The starting design was a 65-residue helical minibinder set against the Stage 0 sporulation protein A homolog from Eubacteriales. All structures and outcomes here were computed, and none was measured in an assay.

Target sequence: MMRLLAAEDDQVLRRELSRDLENHGYEVVVPENFEDAEDIVRRGEVHLVLLDVTLPGRDGYEICRSIRRFSKIPIIFLTSRDTDMDELYGMTMGGDDFVRKPYKMPILLARIEALLRRSYPDAEAEREIIWQDFCLLPAKGKLRRGDREVFLTRQETLLLACLFSRPKEVIRRVDLIEELWDDQVYIDDNTLSVHMTRLRGKLKELDAGDLIRTRYGQGYSI

Starting binder: MTLADFFREYRRALDEGEAAQLAVIRAAEERNYRRVLRFLHRQYRQGESRARLKSMIDEMIEALQ

The binder sat mainly on one target helix. From binder helix 3, V36, F39 and L40 covered target L88 and M91, while R35 hydrogen-bonded to the backbone of target G95 and D96. From helix 4, M56 and M60 lay along target M85, L88, Y89 and T92, and helix 1 brought L3 and F7 against that same threonine. Each mutant was made from the baseline, the best design up to that point, and compared with it.

F39->M with A63->L was predicted to diminish binding sharply. In helix 3, F39 had spread its ring over target D84, E87, L88 and M91. In helix 4, A63 had touched target Y89 and made a backbone hydrogen bond to target R65. The mutant could not be placed reliably, perhaps because methionine lacked the ring's breadth or leucine crowded a snug site.

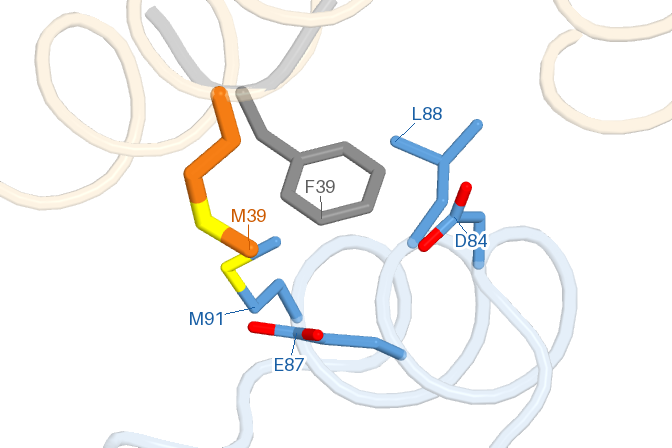
F39->M by target D84, E87, L88 and M91, with the old side chain gray, the new one orange and target residues blue. Each close-up shows one of several predicted models, with close polar atoms joined by dashes; a bond that most other predictions lack is treated as absent in the text.

Y33->H with R38->F, both in helix 3, was predicted to boost binding. Neither old side chain had held a steady contact, nor did H33, but F38 settled against E178 and W181 on another target helix. Binder L22 also reached target W181, and R34 bonded to the backbone of target D182, although R35 gave up some contact. Covering the tryptophan with nonpolar side chains was the likeliest source of the gain. This mutant became the baseline.

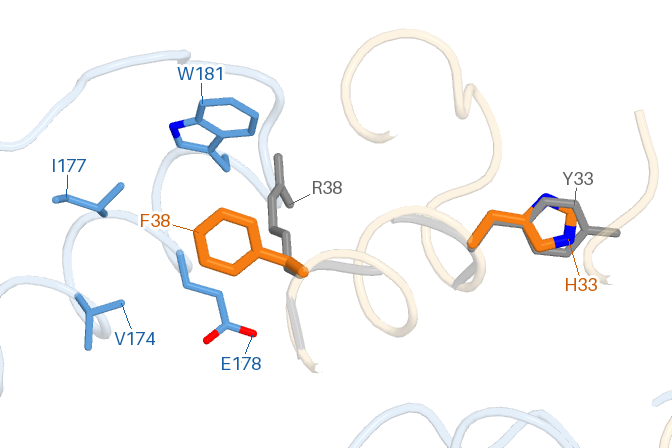
R38->F and Y33->H, shown with target V174, I177, E178 and W181.

L40->R with L64->I came out far behind in the prediction. L40 had rested on target L88, and L64, at the end of helix 4, on target T92, with a backbone bond to target R65. No dependable pose emerged. A charge against leucine seemed the greater liability, though isoleucine's branching may also have fitted poorly.

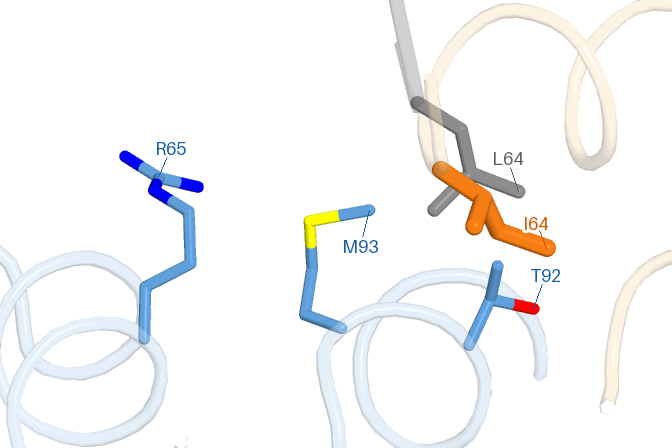
L64->I near target R65, T92 and M93.

F7->A with R42->E was predicted to destabilize the complex severely. F7 had leaned on target T92, while R42 in helix 3 had touched target V174 and formed salt bridges with target D175 and E178. The model found no convincing placement. Glutamate would probably be repelled by those acids, and alanine would leave a gap beside the threonine.

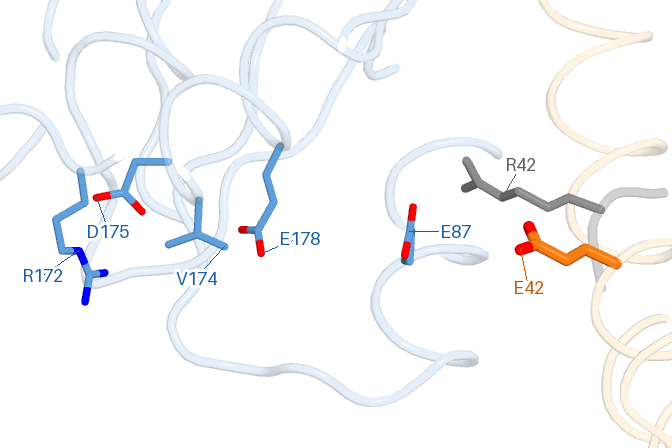
R42->E among target E87, R172, V174, D175 and E178.

R26->E with M60->L was expected to hurt. In helix 2, R26 had lain against target W181 and Y186, and glutamate kept only the tyrosine. L60 retained methionine's partners and added target M85, but binder M56 lost target L88. The cost could have come from uncovering the tryptophan or from repacking helix 4.

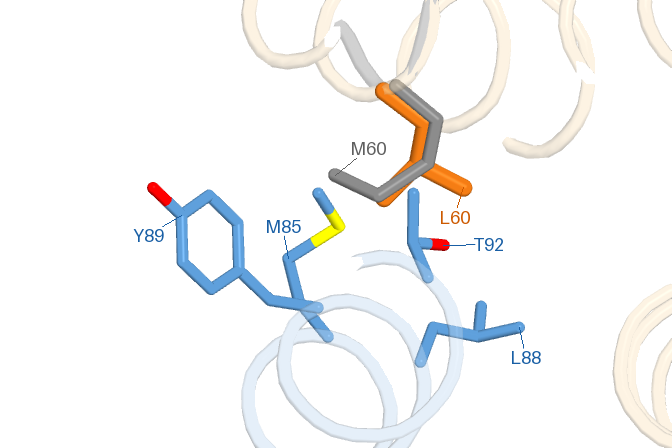
M60->L beside target M85, L88, Y89 and T92.

The prediction put Q43->Y with M60->A far behind. Q43 in helix 3 had only grazed target D84, whereas M60 had filled the space over target L88, Y89 and T92. The pose became too uncertain to read. Alanine presumably hollowed out that hydrophobic patch, though a bulky tyrosine might have added to the damage.

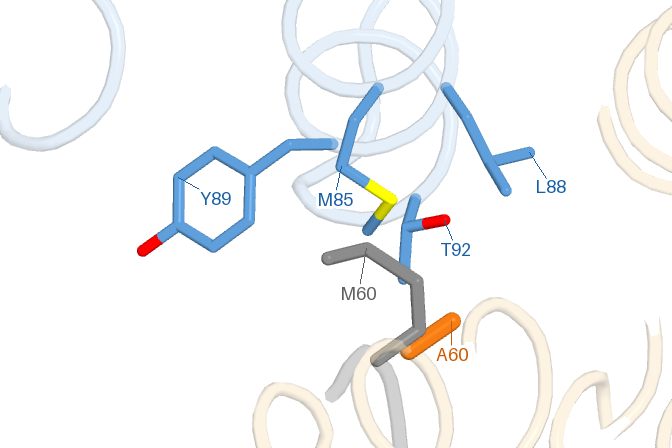
M60->A with target M85, L88, Y89 and T92.

R34->H with Q46->R, both in helix 3, was predicted to diminish binding greatly. R34 had bonded to the backbone of target D182 and touched target Q184, and Q46 had brushed target R172. Neither replacement held a contact. The binder shifted, and its helix 2 came away from target W181 and Y186. Histidine may have been too short to anchor this edge, or the new arginine may have been repelled by target R172.

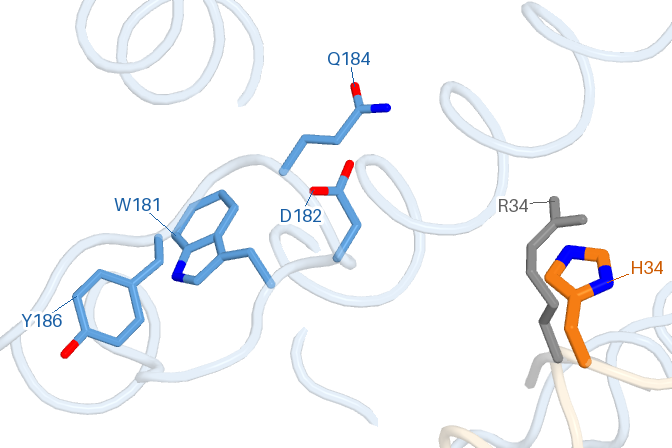
R34->H near target W181, D182, Q184 and Y186.

N32->Q with H41->Y, again in helix 3, was predicted to stabilize the complex. N32 had hydrogen-bonded to the backbone of target M91 and G95, and the longer glutamine bonded to target M91 and T92 instead. H41 had had no steady partner, but tyrosine lay on target V174, as did binder R45. Either the repositioned amide or the added cover on the valine could have helped. Both edits were carried into the new baseline.

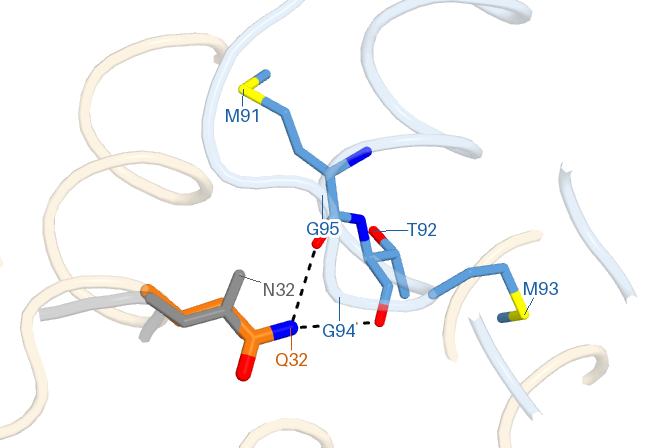
N32->Q alongside target M91, T92, M93, G94 and G95.

F7->I with F39->I was expected to hurt badly. The rings had met target T92 and the patch around target L88 and M91, respectively, and without them no credible pose was found. Isoleucine kept the hydrophobicity, so the loss suggested that shape and reach mattered at one or both sites.

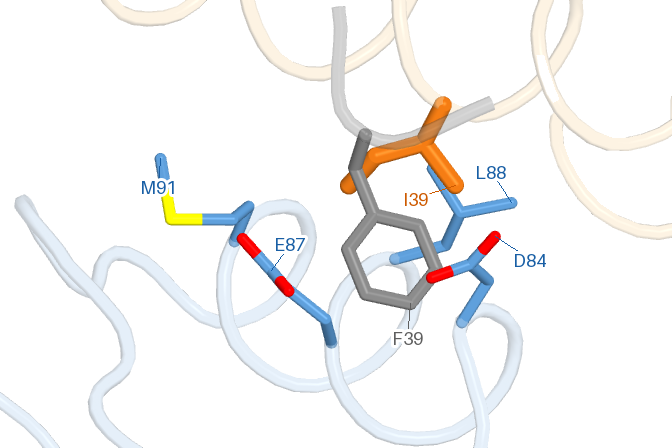
F39->I facing target D84, E87, L88 and M91.

L3->D with Q32->M came out far behind in the prediction. Aspartate abandoned the contact L3 had made with target T92. Methionine, unable to replace glutamine's hydrogen bonds, only skimmed target M91 and T92, and binder R34 and A63 lost contacts too. The end of this target helix apparently suited nonpolar cover for its side chains and a donor for its backbone.

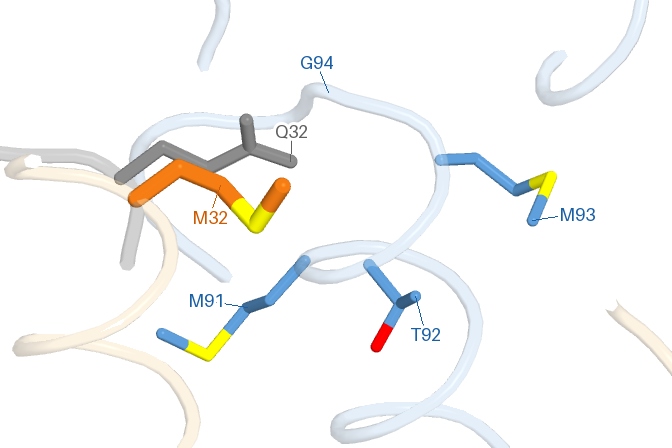
Q32->M near target M91, T92, M93 and G94.

R26->G with R31->E was predicted to destabilize the complex markedly. Glycine gave up most of the packing on target W181 and Y186. In helix 3, R31 had formed salt bridges with target D96 and D182, despite lying near target R118, and glutamate scarcely reached D182. Binder R35 picked up a bridge to target D96, but R34 lost its hold. Charge reversal between acids and a stripped side chain in helix 2 were both plausible causes.

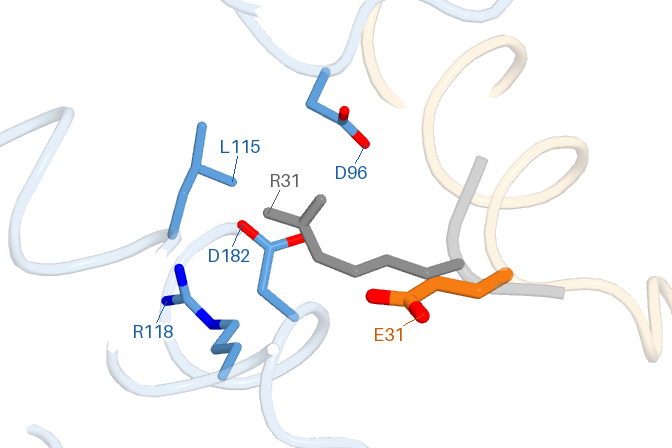
R31->E among target D96, L115, R118 and D182.

F39->M with R52->F was predicted to diminish binding. Methionine kept target E87, L88 and M91 but not D84. In helix 4, phenylalanine lost the faint contact R52 had made with target M85, and binder Y41 left target V174. Methionine at 39 could therefore support a pose, hinting that A63->L had contributed to the earlier collapse, although the baselines differed.

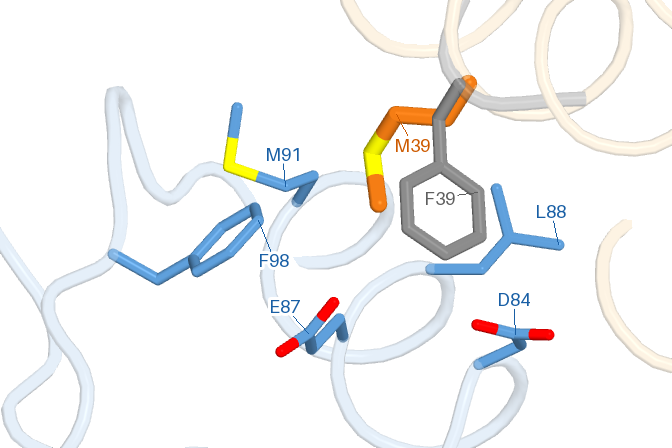
F39->M with target D84, E87, L88, M91 and F98.

R35->N with Q65->E was expected to hurt. R35 had linked the backbone of target D96 to a salt bridge with target D182, and the short, neutral asparagine hardly reached either. Binder R31 and R34 also lost bonds to that D182. The binder's terminal residue made no steady contact before or after, so losing the arginine was the likelier cause.

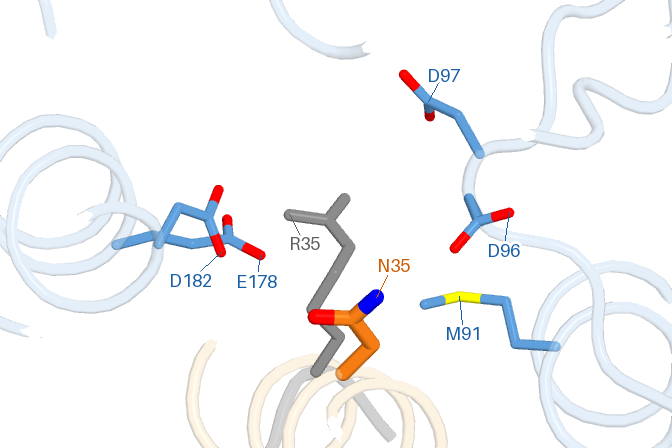
R35->N near target M91, D96, D97, E178 and D182.

L3->M with E59->D came out behind in the prediction. Methionine touched target T92 more lightly than leucine had, while aspartate in helix 4 kept glutamate's contact with target M85. Binder A63 slipped off target Y89 and R34 lost a backbone bond, more distant changes that the local contacts did not readily explain.

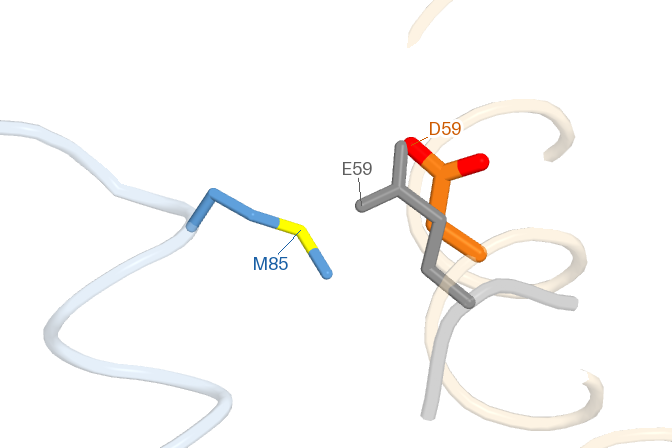
E59->D beside target M85.

R31->K with F39->Y was predicted to diminish binding substantially. Lysine lost arginine's bridges to target D96 and D182 yet stayed near the like-charged target R118. Tyrosine kept most of the ring's packing and added hydrogen bonds to target E87 and the D84 backbone, but binder F7 left target T92. Arginine's broad charged head may have been needed, or the new hydroxyl may have displaced the binder.

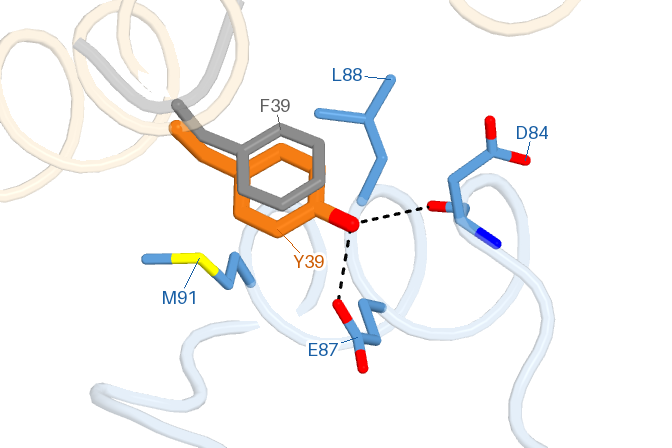
R31->K's companion edit, F39->Y, against target D84, E87, L88 and M91.

The best design carried N32->Q, Y33->H, R38->F and H41->Y. It came out far ahead of the start in the prediction, with a confidently modelled interface.

Final binder: MTLADFFREYRRALDEGEAAQLAVIRAAEERQHRRVLFFLYRQYRQGESRARLKSMIDEMIEALQ

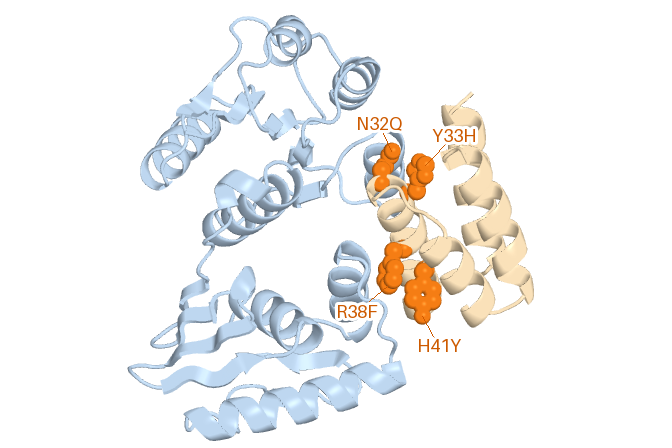
The final complex, with the target pale blue, the binder pale orange and side chains that differ from the start as orange spheres.

Because edits came in pairs, preferences at single positions remained inferences. Against this target, the predictions favored a binder covering two hydrophobic patches. Binder L3, F7, F39, L40 and M60 covered the one around target L88, M91 and T92, with phenylalanine preferred at 39. Aromatic F38 and Y41, supported by helix 2, covered the other around target V174 and W181. The predictions also favored glutamine at binder position 32 for the target backbone, and arginines at 31, 34, 35 and 42 for the acidic residues and backbone between and around the patches. They disfavored acids in place of those arginines, charges on the hydrophobic face and shrinking its large side chains, and even conservative swaps there appeared only in mutants that fell behind.